Researcher: The target is Evasin P672 from Rhipicephalus pulchellus: VCEVSEQEGVGEDNATEDEDYEDFFKPVTCYFANSTVGPLRPPNCTVVCTNNTAWWNDTKSDGGHCYSEYRPEKRTHSREIYNCTIGVCGNGTCIANHTYADCW

The starting antibody Fv, numbered sequentially along each chain, is: VH: EVQLVESGAEVKKPGSSVKVSCKASGDSFSGYFYSWVRQAPGQGLEWMGGIILIIGKLNYAQKFQGRVTITADESTSTAYMELSSLRSEDTAVYYCARLNSELKNSKSVIPYFDVWGQGTTVTVSS VL: QSALTQPASVSGSLGQSVTISCTGSSSDVGRYGYVSWYQQHPGKAPNLMIYDTTRASGVSNRFSGSKSGNTASLTISGLQAEDEADYYCSSLDKNNNDVFGGGTKLTVL

Co-folded model of the target and the binder:
């Protein structure tokens, strides 16, 4: 599992409470699969995100890199490293592009 | 497309434990939240606890804290709920459900259970 | 008692409309009226009908959701016999625990 942190957008016109101001600056972390070609979305292209207050599903799908098959074969390394079939998300589904990468 | 298939009915004695499984078939197991909800005969729905699968984060309803254990096995796409120290009041149908959560603003989400298992009847009697 | 309050029962005649309310608190569960609605027929698992004001896939447009303050409402128009069921609302409390309302039995007359 891989964490990708982004600063949440702050263009919202605001609000007056100190609590709202604090939430306004909280970072967003989303959880992807790790791979040698970077973070990957699962086959349904949906990941879990948090800003440490709330948890939600991020279904941003088109154009994102993903794995279409997760083959849990152990490697000789100390960590469990799998062979992943790589693809690109389209219409909420991972469309394989017939390439492979180590993923964990 | 996604189905949640639960293990079969159980008859248990007071003081024992029960472990109910919930297998996700069809699409993906990862990237979702899974919860356990029970319903005693003639009663309403009662949330017991849940897991955010990808990081293993657990939440339990205070009523069940200390008696319920929720686990998951990604390699088999299966979630488990174990309830210990069973009493007759634990007789119920136990549902697993997949939870989605949609962000509405920086502080608010709307959770919804979009896929439900068929339910597992657990009867606790002497 | 559930922190999400629903009437115990409602009734309506075939072809009419009924509304089921779900009231949370201004400081905790159901705040802002963000709830999801479930239909349950006897002996069956619940089915998602509405989340916030969005209809779940495959759900008839006779079902609609609305909210005002910390109260959400499910409205069923053009009542049919098959609408006779138990209806539950659900939301998160401030600790990210899910809470169900006590349920509302709908009787179609």

Modeller: All structures and changes in binding here are predicted, not measured.

Researcher: What happens to binding in the heavy S28T mutant?

Modeller: The starting design has no reliable pose, so heavy Ser28's contacts are unknown. Binding likely stays put, and the pose remains uncertain. The template, meaning the best design so far, keeps serine.

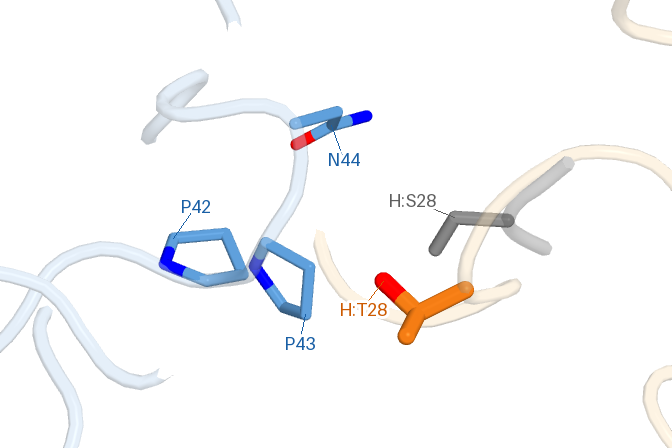
Heavy S28T by target Pro42, Pro43 and Asn44, with the old side chain gray, the new one orange and target residues blue. Here and below, any dashes link polar atoms that lie close in one sampled model; only those that persist from model to model count as bonds in the text.

Researcher: Heavy Ser101, in CDR-H3, cannot be placed either. Does S101G make a better or a worse binder?

Modeller: A worse one is predicted, so serine stays. Glycine may loosen the loop, but there is no dependable pose to check.

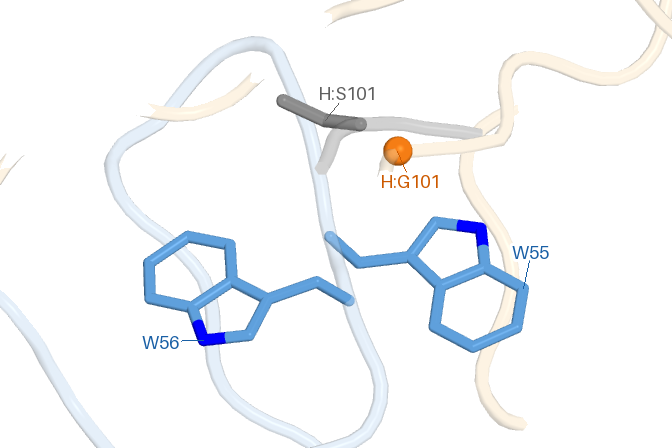
Heavy S101G by target Trp55 and Trp56, with the old binder laid onto the new pose.

Researcher: With heavy S101A instead, would the complex be more or less stable?

Modeller: Likely less stable, so it is dropped. The pose is still unsettled, but alanine and glycine both lack serine's hydroxyl, suggesting that group matters.

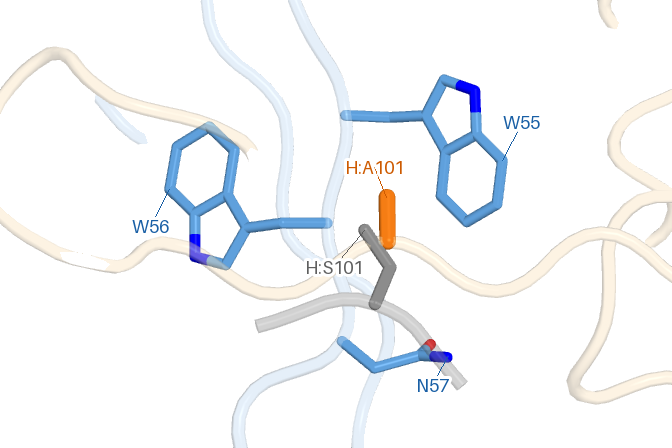
Heavy S101A by target Trp55, Trp56 and Asn57.

Researcher: Heavy Asp27, in CDR-H1, has no known partners. What does D27T do to binding?

Modeller: It likely stays put, and the template stands. Threonine makes no consistent target contact, so the charge here seems to matter little.

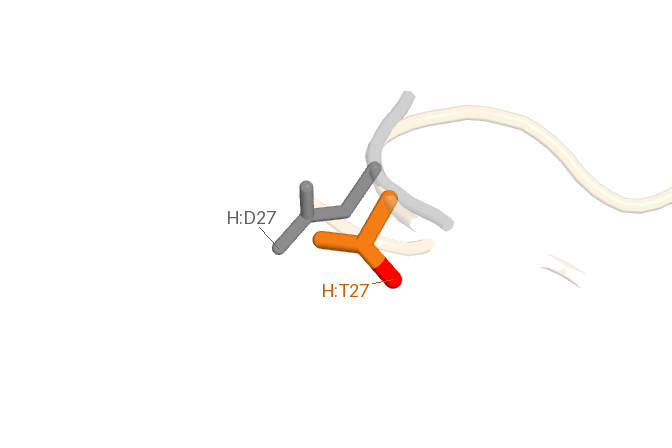
Heavy D27T, with the old binder laid onto the new pose and no target residue near enough to draw.

Researcher: Back at the unplaced heavy Ser101, is S101H better or worse?

Modeller: Predicted worse, again without a trustworthy pose. Serine stays, perhaps because this position needs something both small and polar.

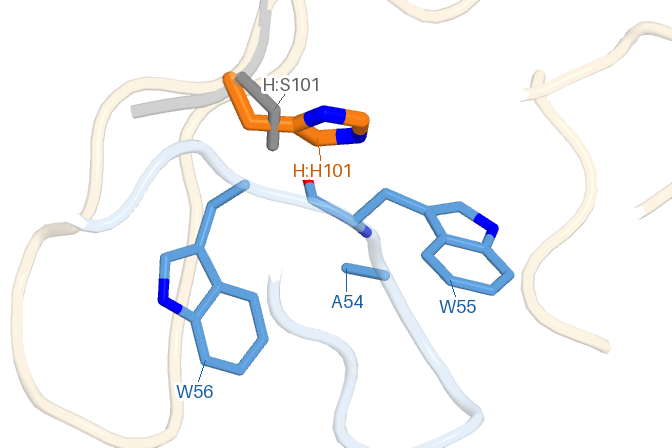
Heavy S101H by target Ala54, Trp55 and Trp56, with the old binder laid onto the new pose.

Researcher: The contacts of heavy Leu103, in CDR-H3, are also unknown. Would L103R make the complex more or less stable?

Modeller: More stable in the prediction, and it becomes the template. Arginine rests against target Trp56. It may suit that ring's surroundings by combining a long stem with a polar tip.

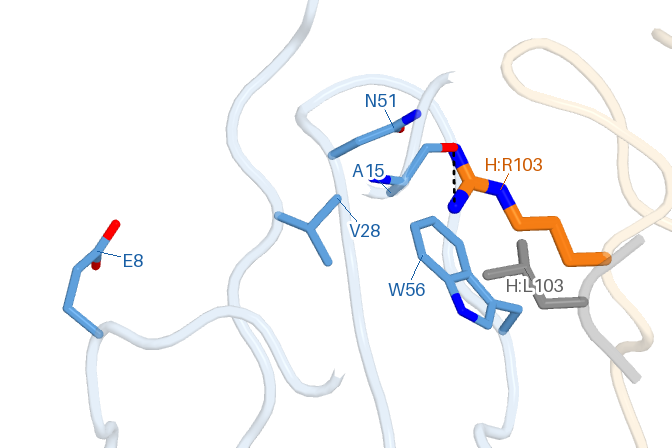
Heavy L103R by target Glu8, Asn51 and Trp56.

Researcher: Heavy Ile54, in CDR-H2, lies against target Tyr31. What happens with I54V?

Modeller: Binding likely goes up slightly, and the substitution is kept. Valine touches target Tyr31 and Val48, so a smaller hydrophobic group may settle more easily into this patch.

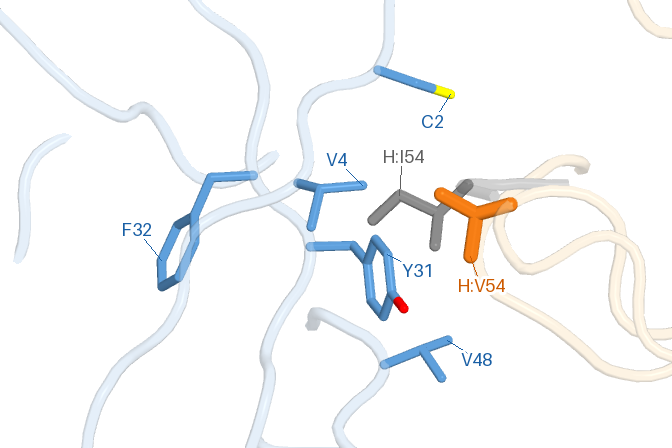
Heavy I54V by target Tyr31, Phe32 and Val48.

Researcher: Heavy Ser28 now grazes target Asn44. Does S28T make this template better or worse?

Modeller: Neither; predicted binding is comparable, so serine stays. The pose shifts and threonine meets target Pro43 and Asn44. A hydrogen bond to the latter passes from heavy Tyr32 to heavy Ser30, possibly an even trade.

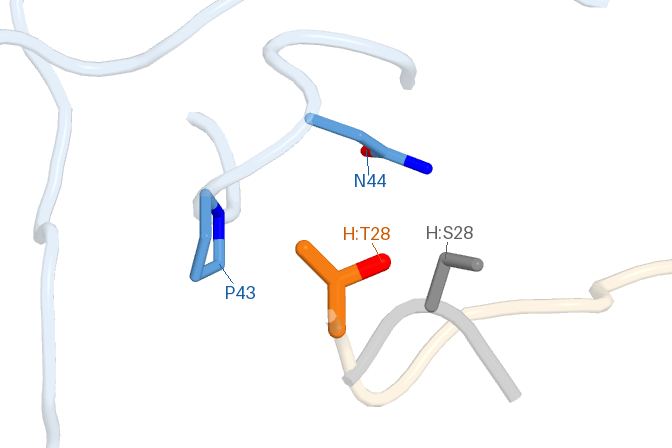
Heavy S28T by target Pro43 and Asn44, with the old binder laid onto the new pose.

Researcher: Would heavy G31F+K57L+N105S+P111Y, spanning all three heavy CDRs, make the complex more or less stable?

Modeller: Heavy Gly31 hydrogen-bonds through its backbone to target Asn57, while the other three have no lasting contact. The mutant is predicted to form a more stable complex and becomes the template.

In a shifted pose, heavy Phe31 keeps that bond and packs against target Pro42 and Val47. Heavy Leu57 and Tyr111 both reach target Trp55, the tyrosine also hydrogen-bonding to its backbone. Heavy Ser105 finds no steady partner. Covering more hydrophobic surface plausibly helps, but no single substitution can take the credit.

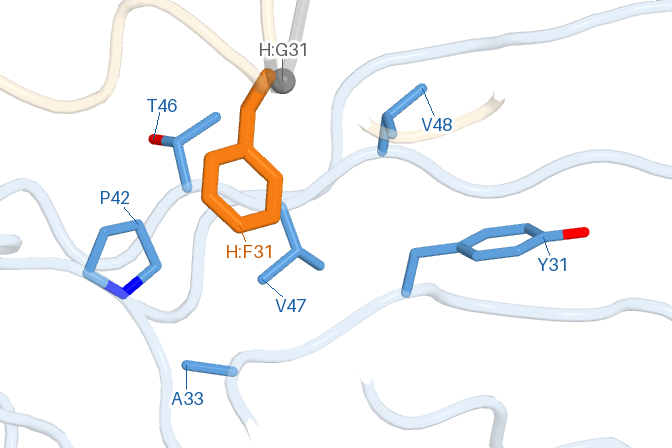
Heavy G31F by target Pro42, Val47 and Val48.

Researcher: Heavy Tyr32, in CDR-H1, hydrogen-bonds to target Asn44 and leans on target Asn57. What happens with Y32H?

Modeller: Binding likely holds level, and tyrosine stays. Histidine only brushes target Asn44, Thr46 and Asn57, but gains elsewhere, including heavy Ile55 against target Val48, may compensate.

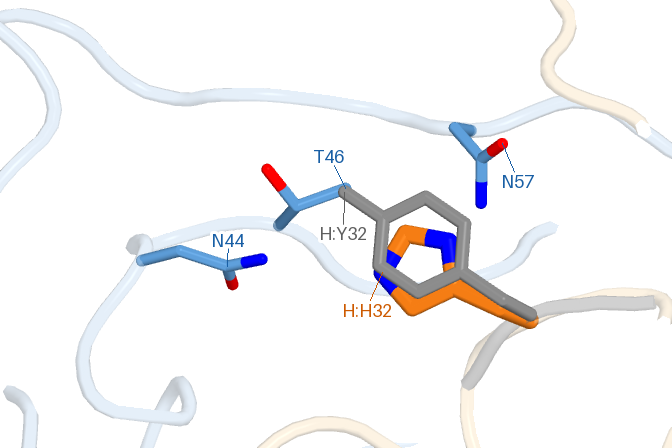
Heavy Y32H by target Asn44, Thr46 and Asn57.

Researcher: Heavy Ser106, in CDR-H3, skims target Glu8 and Asn51. Is S106V a better or a worse binder?

Modeller: Neither, by prediction, so it is not kept. Valine contacts target Glu8, Gly11 and Phe24. Hydrophobic packing may be worth little beside such an acidic stretch.

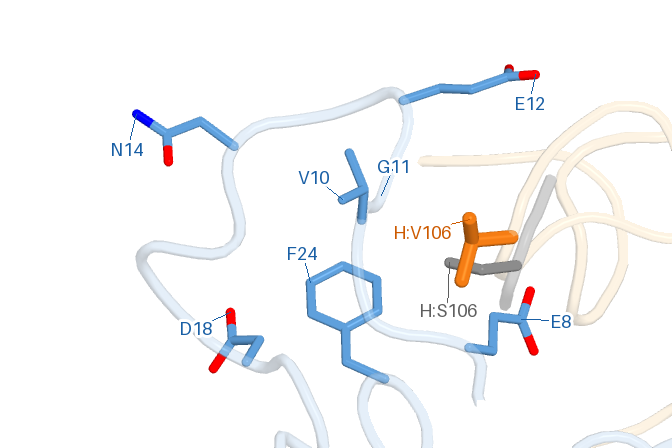
Heavy S106V by target Glu8, Gly11 and Phe24.

Researcher: Heavy Ile52, in CDR-H2, sits against target Trp55. Is the complex more or less stable with I52L?

Modeller: Likely more stable, and the template takes it. Leucine keeps target Trp55 and adds target Val48, which heavy Phe31, Val54 and Ile55 now also touch, although heavy Leu57 loses the tryptophan. Moving the side chain's branch may let the hydrophobic cluster close more snugly.

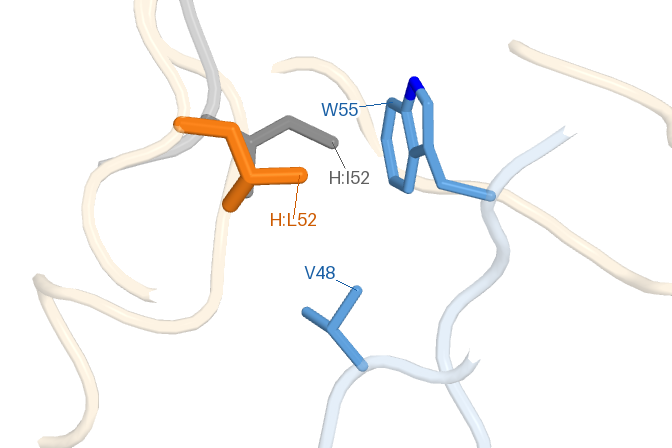
Heavy I52L by target Val48 and Trp55.

Researcher: Light Asp98, in CDR-L3, has no regular target contact. What does D98Y do to binding?

Modeller: It likely stays put, so aspartate remains. Tyrosine just reaches target Trp55, probably too lightly to matter.

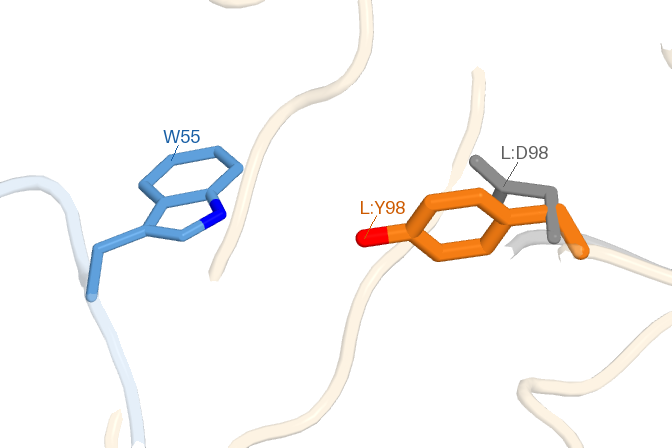
Light D98Y by target Trp55.

Researcher: Does heavy F31N+V54L+R103K+Y111K give a better or a worse binder?

Modeller: In the template, heavy Phe31 packs against target Phe32, Pro42, Val47 and Val48, and heavy Val54 against target Val1, Tyr31 and Val48. Heavy Arg103 touches target Trp56 and forms a salt bridge with target Glu8, while heavy Tyr111 holds target Trp55. The prediction is probably worse, with some doubt, and the template stands.

Heavy Asn31 keeps the backbone bond to target Asn57 but packs only against target Val48. Heavy Leu54 trades target Val1 for Val4, heavy Lys103 moves the salt bridge to target Asp23, and heavy Lys111 touches target Trp55 without the hydrogen bond. Losing the aromatic rings may be the cost, though the effects cannot be separated.

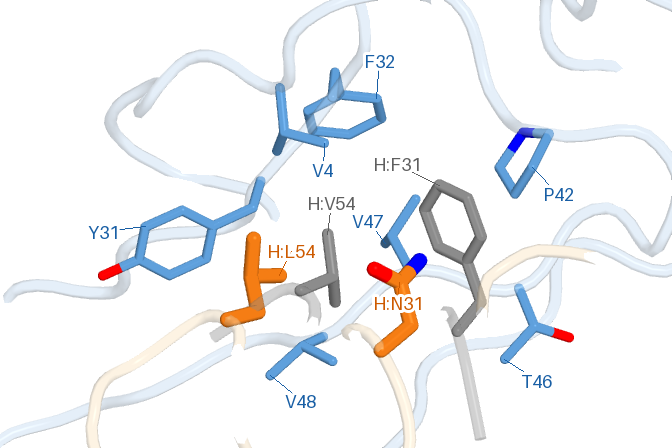
Heavy F31N+V54L by target Tyr31, Phe32, Pro42 and Val48.

Researcher: Heavy Tyr32 still engages target Asn44 and Asn57. Would Y32L leave the complex more or less stable?

Modeller: Likely less stable, so tyrosine stays. Leucine hardly reaches target Asn44, and heavy Phe31 and Ser101 each lose a hydrogen bond to target Asn57, though heavy Asn100 gains one. Histidine is tolerated without the bond to target Asn44, so a flat, polar ring may matter more than that bond.

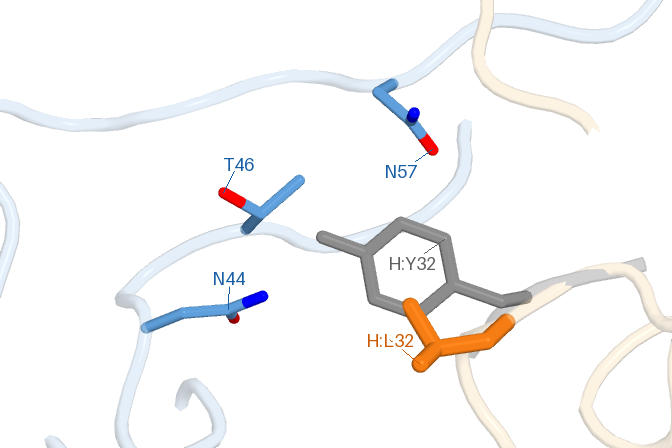
Heavy Y32L by target Asn44, Thr46 and Asn57.

Researcher: Heavy Ser28 now touches target Pro42 and hydrogen-bonds to target Asn44. What happens with S28T here?

Modeller: Binding is expected to stay level, and serine remains. Threonine lies against target Pro42 and Pro43 but gives up the hydrogen bond, changes that may cancel.

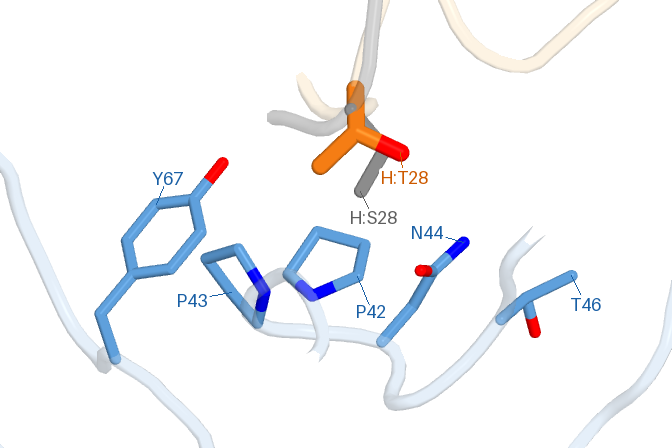
Heavy S28T by target Pro42, Pro43 and Asn44.

Researcher: Heavy Arg103 pairs with target Glu8 and rests on target Trp56. Is R103N better or worse?

Modeller: Neither; modelled binding is comparable, and arginine stays. Asparagine keeps target Trp56 without the salt bridge, suggesting that a polar residue against the ring is enough in this template.

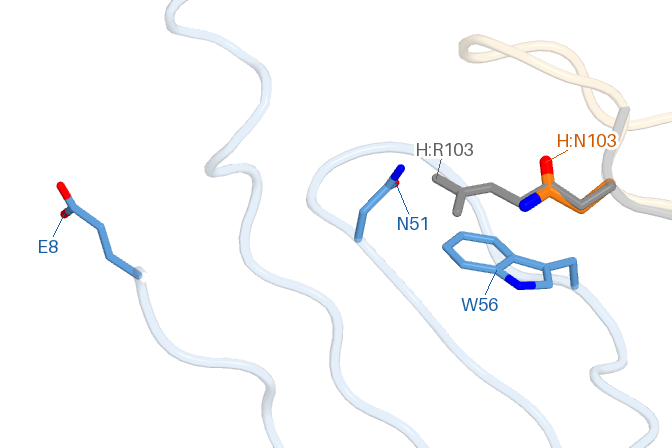
Heavy R103N by target Glu8, Asn51 and Trp56.

Researcher: Light Asn96, in CDR-L3, lacks a steady target partner. Would N96W make the complex more or less stable?

Modeller: About equally stable in the prediction, so it is left out. Tryptophan only grazes target Thr53 and Ala54, apparently burying little of its large ring.

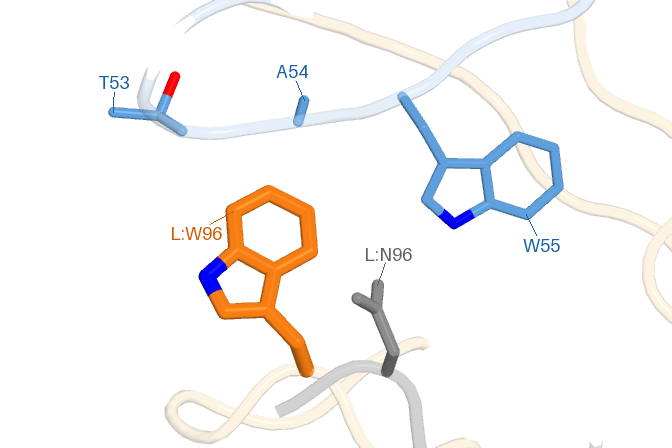
Light N96W by target Thr53, Ala54 and Trp55.

Researcher: Which design ranks highest overall?

Modeller: The template carrying heavy G31F+I52L+I54V+K57L+L103R+N105S+P111Y. Its predicted binding is far better than the starting design's, with moderate confidence in the interface. Its sequence is: VH: EVQLVESGAEVKKPGSSVKVSCKASGDSFSFYFYSWVRQAPGQGLEWMGGILLVIGLLNYAQKFQGRVTITADESTSTAYMELSSLRSEDTAVYYCARLNSERKSSKSVIYYFDVWGQGTTVTVSS VL: QSALTQPASVSGSLGQSVTISCTGSSSDVGRYGYVSWYQQHPGKAPNLMIYDTTRASGVSNRFSGSKSGNTASLTISGLQAEDEADYYCSSLDKNNNDVFGGGTKLTVL

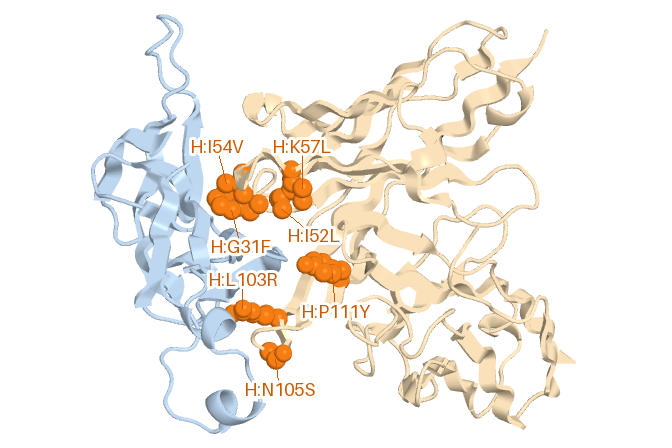
The final complex, with the target pale blue, the binder pale orange and side chains that differ from the start as orange spheres.

Researcher: What does this target want from a binder?

Modeller: The predictions favor heavy-chain loops covering target Val48, Trp55 and Trp56. That means leucine at heavy 52 and, by a slight margin, valine at heavy 54, alongside heavy Phe33, Ile55, Leu99 and Val109. Aromatic rings at heavy 31 and 111 also appear favored, though that evidence comes only from combined substitutions.

Around this core, they favor serine at heavy 101, which hydrogen-bonds to target Asn57, and tyrosine or histidine at heavy 32. Heavy 103 suits a polar residue against target Trp56, not necessarily a charged one.

They argue against glycine, alanine or histidine at heavy 101 and leucine at heavy 32. The substitutions at heavy 27, 28 and 106 and light 96 and 98 bring no predicted gain, even where they add contacts.